# Mutations in an antibody against a DUF2442 domain-containing protein

The surface that this antibody covered was a patch of helices, strands and connecting loops, where acidic side chains lay among aromatic rings and prolines. It belonged to a DUF2442 domain-containing protein from the Bacteroidota/Chlorobiota group. All the structures and binding effects we describe came from computation, with nothing measured.

The target sequence: MVSITNYYLKGDKKIHFYFSDGTDKTIDFDSFIGDDDLSQPLSDHAYFQKVALYENGRGIYWPNDYDFCPDFLHQYEADEKIMVKDHN

The starting antibody's variable domains: VH: EVQLVQSGGDLVQPGGSLRLSCAVSGFTYDYDTMTWVRQAPGRGLEWVSLIRDEENIYYADSVKGRFTISRDNSKNTLYLQMNSLRVEDTAVYYCARSKRRYGDQPLKDYWGQGTLVTVSS VL: DIQMTQSPSALSASVGDRVTITCQASQDIAGLLNWYQQKPGKAPKLLIYDASNLYTGVPSRFSGGGSGTDFTFTISSLQPEDIATYYCHQSFESRRTFGQGTKVELK

Backbone model:
């Protein structure tokens, strides 16, 4: 299990994370913003900037309690190479 | 199963102090959002305070500077320290807990049974 | 703070009637609007969360809708056990707020 030791906003819905195992990465949260009511407020830039870190780096959260655990963020890989099967 | 068991309600005089407790049983994370909500006799629900952690604490304007929310994670207990009590603080006080996480199950919403605080001369 | 305005403040209806309550937010809260039921001497119970989602164990006669600033709560066929006060509640920002409540009574 990892924790988040620090983070900063990089703009354009991107957050850079530092983890307790010494790794770091940038995650683009645009892929998590969908049509659902929980994630939709993050489409507003001012709301997105309200992100905060739990004590002991146990996750990040927004005012509506939408949150992400450190292990998920640590293991997350951007899906740029997800091959959507062409039905053409 | 999660239960919120409240204690600490009493009759106090104006200007007095009281500490309410809300003990949480069952599994919980240290940073679950917890709130205090009050209801004066014959009146509606009024949000009082919210805590996620020591750096994320919010108060209604009507209680700011007089009430302090805190959490002792080693005892799994939420507190509301109420100082400089006024007659208008007379209410049933509820604690509540909710939690969501990306990829988690549907929202879980838990409320304590309520505790009466009476502020009267 | 985000002000929540419910309408009506009270209503009377018969068993089997369709009941509709509205809630208006003073600013756009997306769909982060919840509905609570409260009976005298009891803690509030969550019925609907995030505008339209039925909370676990809540009968399907309860429903909600809307987004942005205008929201509705509906009981499709009023039952005697539905006599209560209903509150809307926003969870869009950390300073949560409730509507003033709607008392539902039997005619």
């Amino acid at each position: 299990m990892v924790s988040i030791t620090n983070y900063y906003l990089k703009g354009d819905k991107k957050i850079h994370f530092y983890f307790s195992d010494g790794t770091d990465k940038t995650i683009d949260f645009d892929s998590f913003i969908g049509d659902d009511d929980l994630s939709q407020p993050l489409s507003d830039h001012a709301y997105f900037q309200k992100v905060a870190l739990y004590e002991n780096g146990r996750g990040i959260y927004w005012p509506n309690d939408y949150d992400f655990c450190p292990d998920f963020l640590h293991q997350y890989e951007a899906d740029e190479k997800i091959m959507v099967k062409d039905h053409n | 199963e999660v239960q919120l068991v409240q204690s600490g309600g009493d009759l106090v005089q104006p200007g007095g102090s009281l500490r309410l407790s809300c003990a949480v049983s069952g599994f919980t994370y240290d940073y679950d959002t917890m709130t205090w909500v009050r209801q004066a006799p014959g009146r509606g629900l009024e949000w009082v305070s919210l805590i996620r952690d020591e750096e994320n604490i919010y108060y209604a304007d009507s209680v700011k500077g007089r009430f302090t929310i805190s959490r002792d994670n080693s005892k799994n207990t939420l507190y509301l320290q109420m100082n400089s009590l006024r007659v208008e603080d007379t209410a049933v006080y509820y604690c509540a807990r909710s939690k969501r996480r990306y990829g988690d199950q549907p929202l879980k919403d838990y409320w304590g049974q309520g505790t009466l605080v009476t502020v009267s001369s | 703070d985000i002000q929540m305005t419910q309408s009506p403040s009270a209503l009377s209806a018969s068993v089997g009637d369709r009941v509709t309550i509205t809630c208006q937010a003073s600013q756009d809260i997306a769909g982060l609007l919840n509905w609570y039921q409260q009976k005298p001497g009891k803690a509030p119970k969550l019925l609907i969360y995030d505008a339209s989602n039925l909370y676990t164990g809540v009968p399907s006669r309860f429903s909600g809708g809307g987004s942005g600033t205008d929201f509705t709560f509906t009981i499709s066929s009023l039952q005697p056990e539905d006599i209560a006060t209903y509150y809307c509640h926003q969870s869009f920002e950390s300073r949560r707020t409730f509507g003033q409540g709607t008392k539902v009574e039997l005619k």

We numbered each chain sequentially, without an antibody numbering scheme. H: marks the heavy chain and L: the light chain, while target residues have no prefix. Each design was made from, and compared with, the best one so far, which we called the reference.

1. We began with L:R96N, in the light chain's third binding loop, CDR-L3. L:Arg96 formed a salt bridge with target Asp65 and a hydrogen bond to the backbone of Pro63. The modelled interface deteriorated, and the starting antibody remained the reference. No reliable pose emerged, so we could only infer that short, neutral asparagine was a poor stand-in at this spot.

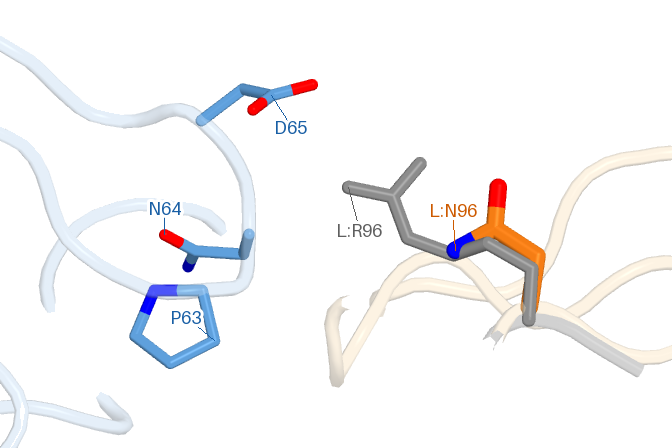
L:R96N beside Pro63, Asn64 and Asp65, with the old side chain grey, the new one orange and target residues blue. Each close-up shows one of several predicted models, with close polar atoms joined by dashes; the description keeps to bonds found in a majority of the models.

2. L:R96H replaced the same arginine, the partner of Pro63 and Asp65, with histidine. This time the modelled interface was essentially unchanged. Histidine made no lasting contact, and H:Arg101 lost its hydrogen bond to the Arg58 backbone. The salt bridge was therefore apparently dispensable; perhaps histidine's polar ring supported the local structure in a way asparagine could not.

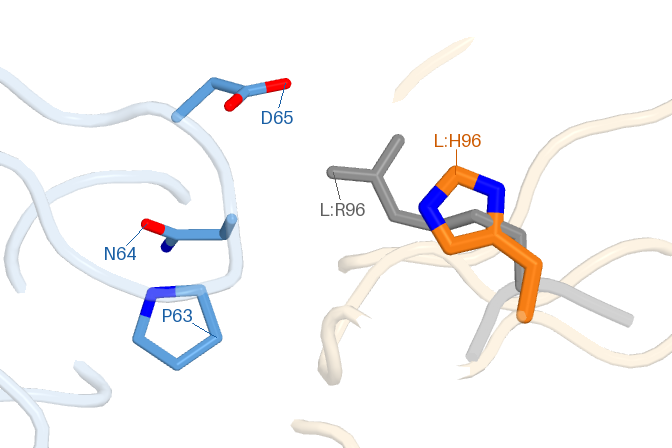
L:R96H with target Pro63, Asn64 and Asp65.

3. In CDR-H1, H:Thr33 rested against Asp65 and hydrogen-bonded to it. H:T33V exchanged its hydroxyl for a methyl group, and the modelled interface held steady. Valine kept the packing without the bond, suggesting that a side chain of similar shape was enough.

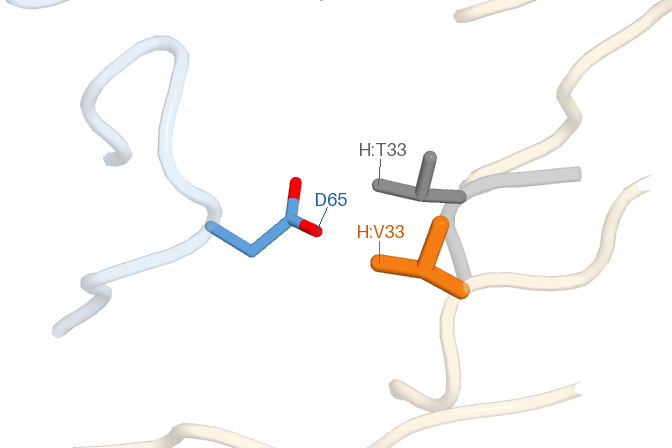
H:T33V next to target Asp65.

4. Nearby, H:Y31F removed the hydroxyl from a ring that lay against Tyr54 and Arg58. We saw little change in the modelled interface. Phenylalanine had no persistent contact with the target, so the original packing probably contributed little in this background.

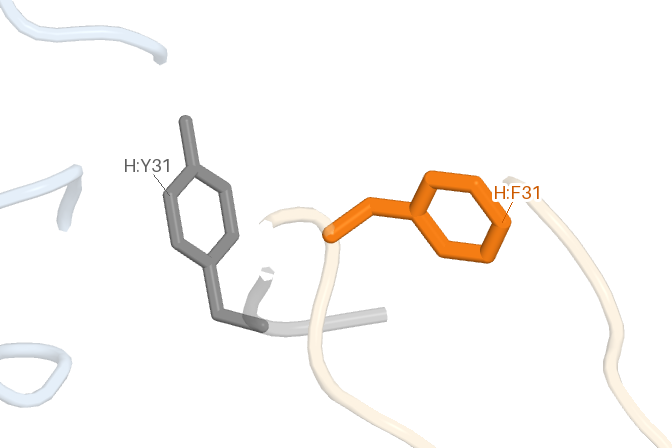
H:Y31F, with the old binder laid onto the new pose and no target residue close enough to draw.

5. H:Y102K put lysine into CDR-H3, where tyrosine nestled among Phe32, Tyr66, Phe68 and Phe72 and shared a backbone hydrogen bond with Asp67. The modelled interface came out about the same. Yet lysine only grazed Asp67, H:Thr33 stopped packing against Asp65, and H:Arg101 lost contacts with Arg58 and Cys69. The contacts did not explain why so much loss was tolerated.

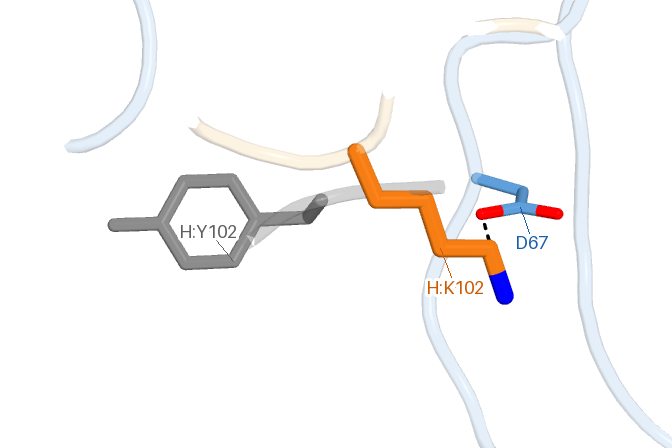
H:Y102K near target Asp67, with the old binder superimposed on the new pose.

6. In the same loop, H:Lys99 made a salt bridge with Asp67 and a hydrogen bond with Tyr54. The hydrophobic mutation H:K99I left the modelled interface much as it was. Isoleucine found no stable partner, and the same H:Thr33 and H:Arg101 contacts disappeared as in the previous design. Possibly the salt bridge from H:Arg101 was sufficient for Asp67.

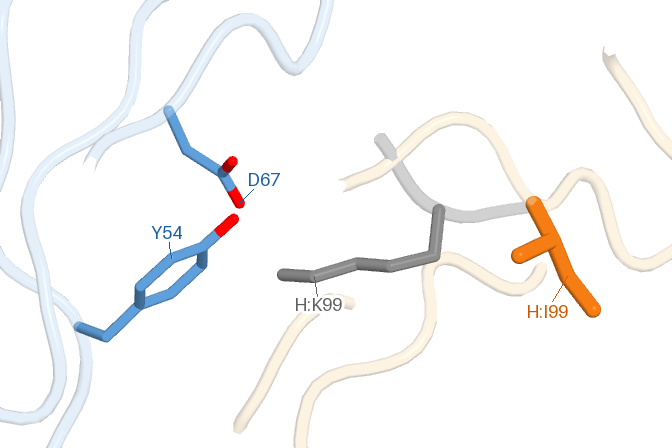
H:K99I with target Tyr54 and Asp67.

7. Back in CDR-L3, L:S94V changed a serine that just brushed Pro63. Here the modelled interface deteriorated, and we set the mutation aside. The antibody could not be placed with confidence. One possibility was that a nonpolar side chain, branched close to the backbone, suited this loop poorly.

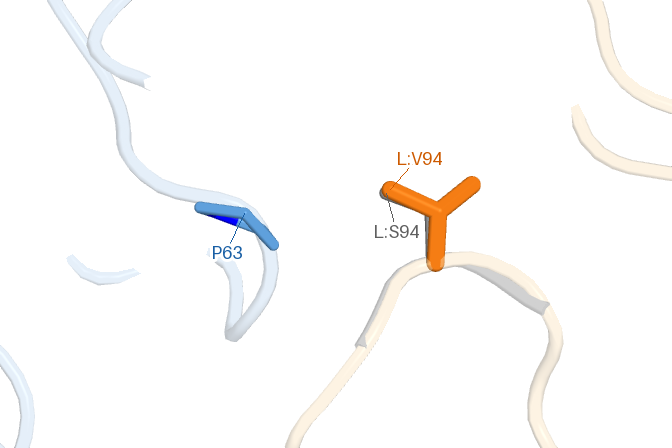
L:S94V beside target Pro63.

8. H:R52Y altered CDR-H2, where arginine leaned on Tyr61, hydrogen-bonded to the Pro63 backbone and paired with Asp65. The modelled interface neither improved nor deteriorated appreciably. Tyrosine packed against both Tyr61 and Pro63 and preserved the hydrogen bond, which may have offset the missing salt bridge.

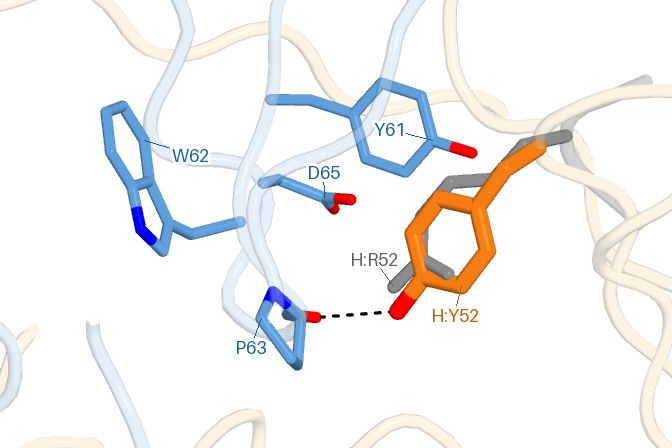
H:R52Y among target Tyr61, Trp62, Pro63 and Asp65.

9. With H:K99S, the lysine that reached Tyr54 and Asp67 became a small polar residue. Again the modelled interface stayed level. Serine did not consistently reach the target, and H:Asp53 came near the similarly charged Glu55. Together with isoleucine, this suggested that the lysine's bonds were optional. Our reference was still the starting antibody.

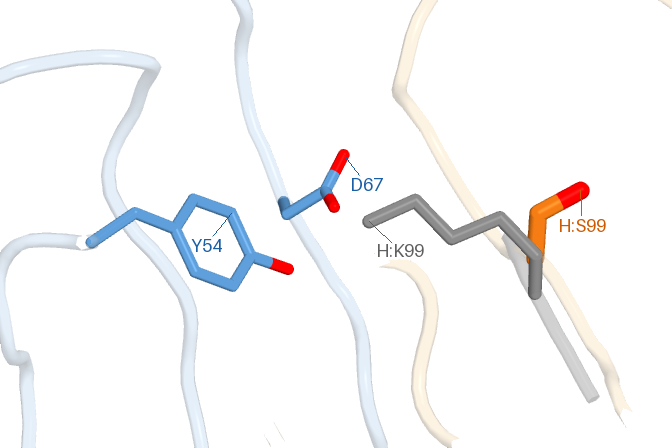
H:K99S with target Tyr54 and Asp67.

10. One position earlier, H:S98T added a methyl group to a serine in marginal contact with Asp65. The modelled interface improved greatly, and this design became the reference. Threonine itself had no steady contact, but H:Arg100 now packed against Asn64 and hydrogen-bonded to its backbone. Meanwhile H:Arg101 lost its bond to Arg58, L:Phe92 left Pro41, and H:Asp53 approached Glu55. The benefit was probably indirect, with the branched threonine shaping CDR-H3 so that H:Arg100 sat better.

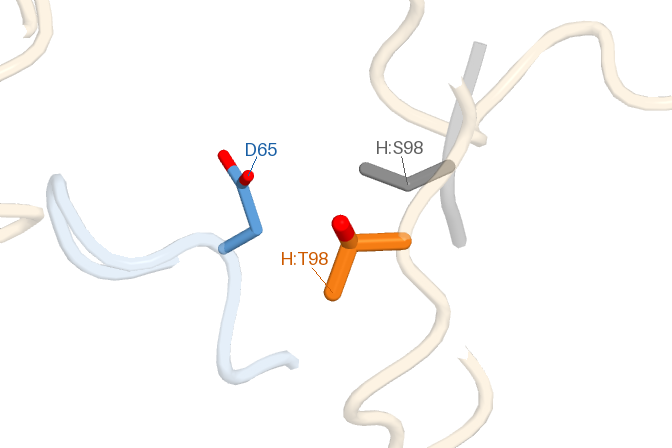
H:S98T near target Asp65.

11. L:S91L enlarged a CDR-L3 serine that lightly touched Tyr47, Pro63 and Asn64. Against the new reference, the modelled interface deteriorated sharply. Leucine only skimmed Pro63 and Asn64, while H:Arg100 lost its hold on Asn64 and H:Tyr102 lost a hydrogen bond to Asp35. New contacts from H:Tyr31 to Arg58 and from L:Asp50 to Asp37 did not compensate. The extra bulk likely disturbed the fit around Asn64, and serine stayed.

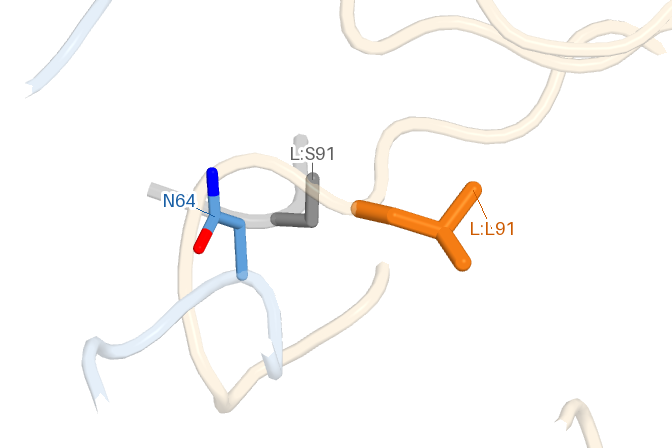
L:S91L beside target Asn64.

12. H:R100W replaced the CDR-H3 arginine that lay along Leu38, Asn64, Asp65 and Tyr66 and bonded to the Asn64 backbone. A large deterioration of the modelled interface followed, with no trustworthy pose to inspect. Presumably a broad, rigid ring could not mimic a flexible, positive side chain on this acidic surface. We kept arginine.

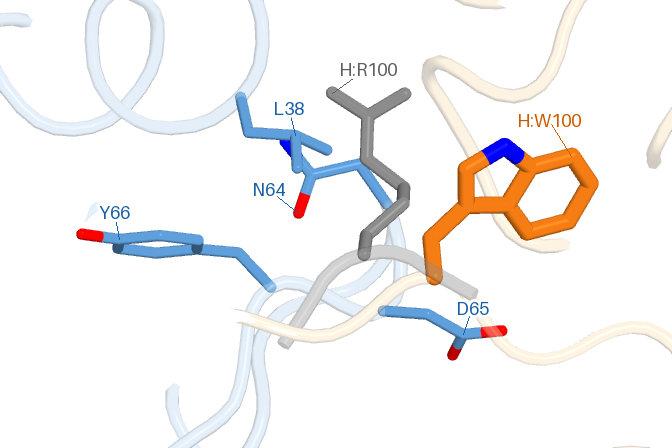
H:R100W among target Leu38, Asn64, Asp65 and Tyr66.

13. L:R96L returned us to the arginine that engaged Pro63 and Asp65. With leucine there, the modelled interface deteriorated severely, and the reference stood. As with asparagine, the pose was uncertain. Since histidine had been tolerated, albeit in the earlier background, this position may have needed both size and polarity.

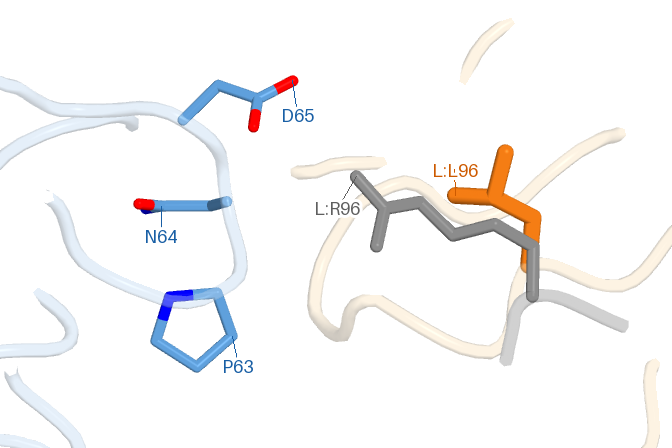
L:R96L with target Pro63, Asn64 and Asp65.

14. L:F92Y added a hydroxyl to a CDR-L3 phenylalanine that packed against the helical residues Tyr47 and Lys50, its backbone hydrogen-bonded to Tyr47. The modelled interface improved, and the mutation joined H:S98T in the reference. Tyrosine retained the packing, though not that bond, and L:Ser91 settled against Asn64. No hydrogen bond from the new hydroxyl to the target appeared, so a small repositioning of the loop was a plausible cause.

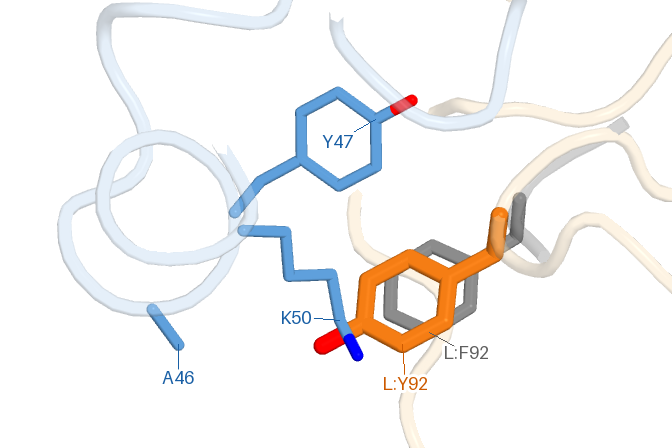
L:F92Y against target Ala46, Tyr47 and Lys50.

15. In this reference, H:Tyr31 both packed against Arg58 and hydrogen-bonded to it. H:Y31R placed a positive charge there, and the modelled interface deteriorated markedly. The new arginine touched Tyr54 and Arg58, bringing like charges together. Elsewhere, hydrogen bonds from H:Arg100 to Asn64 and from H:Tyr102 to Asp35 vanished, and L:Ala30 left Asp44. Because neutral phenylalanine had been tolerated earlier, repulsion seemed a likelier cause than the missing hydroxyl. Tyrosine stayed.

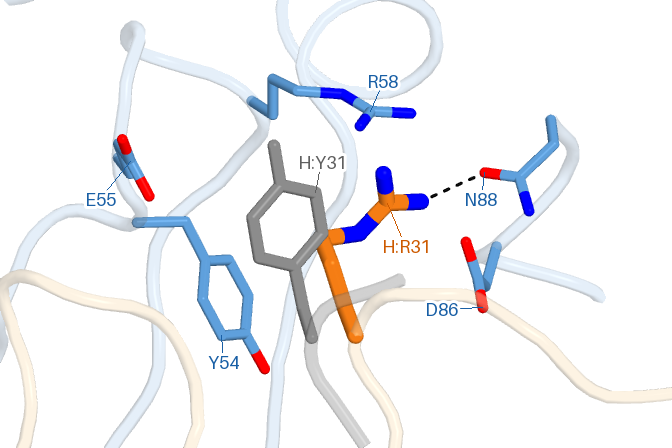
H:Y31R with target residues including Tyr54, Glu55 and Arg58.

16. L:E93D shortened a CDR-L3 glutamate by one carbon, keeping the charge of a residue that scarcely met Pro63. The modelled interface deteriorated greatly, so we retained glutamate. Aspartate made similarly faint contact, but changes appeared elsewhere. L:Leu32 and the acidic L:Asp50 approached Asp37, L:Tyr92 met Pro41, and H:Glu54 and H:Glu55 lost their contacts with target Glu55. The whole antibody may have shifted, although the local contacts did not account for so large an effect.

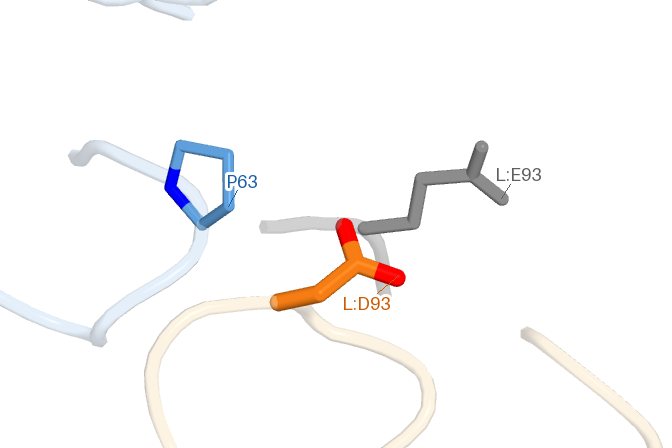
L:E93D near target Pro63.

17. L:S94N put asparagine in place of the serine at the edge of Pro63. The modelled interface improved, giving us a new reference. Asparagine packed against the proline. Hydrogen bonds also formed from H:Asn56 to the Leu53 backbone, from H:Tyr58 to Tyr61, and between the backbones of H:Arg100 and Asp67, while H:Leu107 parted from Leu38. Unlike valine, asparagine was polar and branched farther from the backbone, which may have let it reach Pro63 without upsetting the loop.

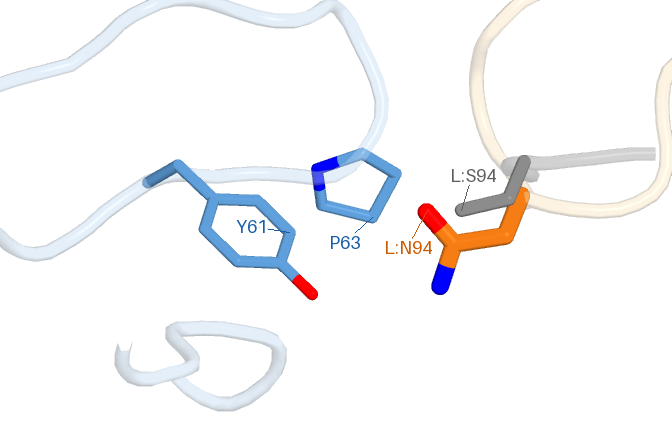
L:S94N with target Tyr61 and Pro63.

That design was the best overall. It carried H:S98T, L:F92Y and L:S94N, and its confidently modelled interface was greatly improved over the start.

Its sequence: VH: EVQLVQSGGDLVQPGGSLRLSCAVSGFTYDYDTMTWVRQAPGRGLEWVSLIRDEENIYYADSVKGRFTISRDNSKNTLYLQMNSLRVEDTAVYYCARTKRRYGDQPLKDYWGQGTLVTVSS VL: DIQMTQSPSALSASVGDRVTITCQASQDIAGLLNWYQQKPGKAPKLLIYDASNLYTGVPSRFSGGGSGTDFTFTISSLQPEDIATYYCHQSYENRRTFGQGTKVELK

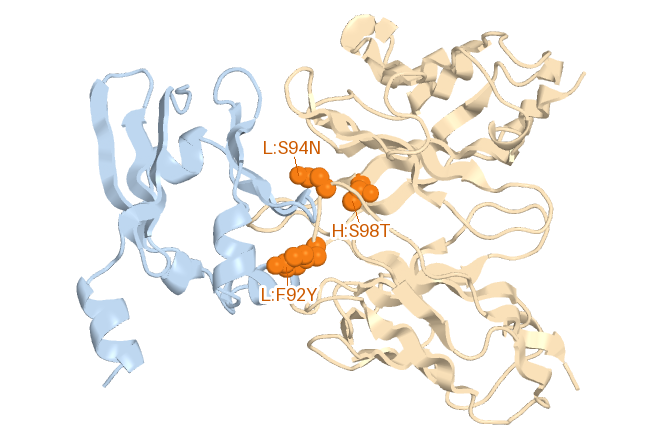
The whole final complex, with the target pale blue, the binder pale orange and the side chains changed by H:S98T, L:F92Y and L:S94N as orange spheres.

So what did this target want from a binder? The predictions favoured a close fit of CDR-H3 and CDR-L3 around the stretch from Pro63 to Asp67, with hydrogen bonds to its backbone and positive side chains near its aspartates. On the heavy chain, they favoured the long, flexible H:Arg100 against Asn64, apparently supported by the small, branched H:Thr98. On the light chain, they favoured a small residue at L:91, tyrosine at L:92 against Tyr47 and Lys50, glutamate at L:93, and asparagine at L:94 against Pro63. L:Arg96 paired with Asp65, and histidine was its only tolerated replacement among those tried.

Around that centre, H:Thr33 and H:Arg52 met Asp65, H:Arg101 paired with Asp67, and H:Tyr102 lay among the target's aromatic rings. Contact did not always imply need, however: H:33, H:52, H:99 and H:102 each accepted substitution in the starting antibody, and H:101 was never varied.

The changes to avoid, according to the predictions, were leucine's bulk at L:91, tryptophan at H:100, a shorter acid at L:93, valine at L:94, asparagine or leucine at L:96, and a positive charge at H:31 facing Arg58. The gains in predicted binding came from modest enlargements that preserved much of each residue's character and seemed to help other residues settle onto the target.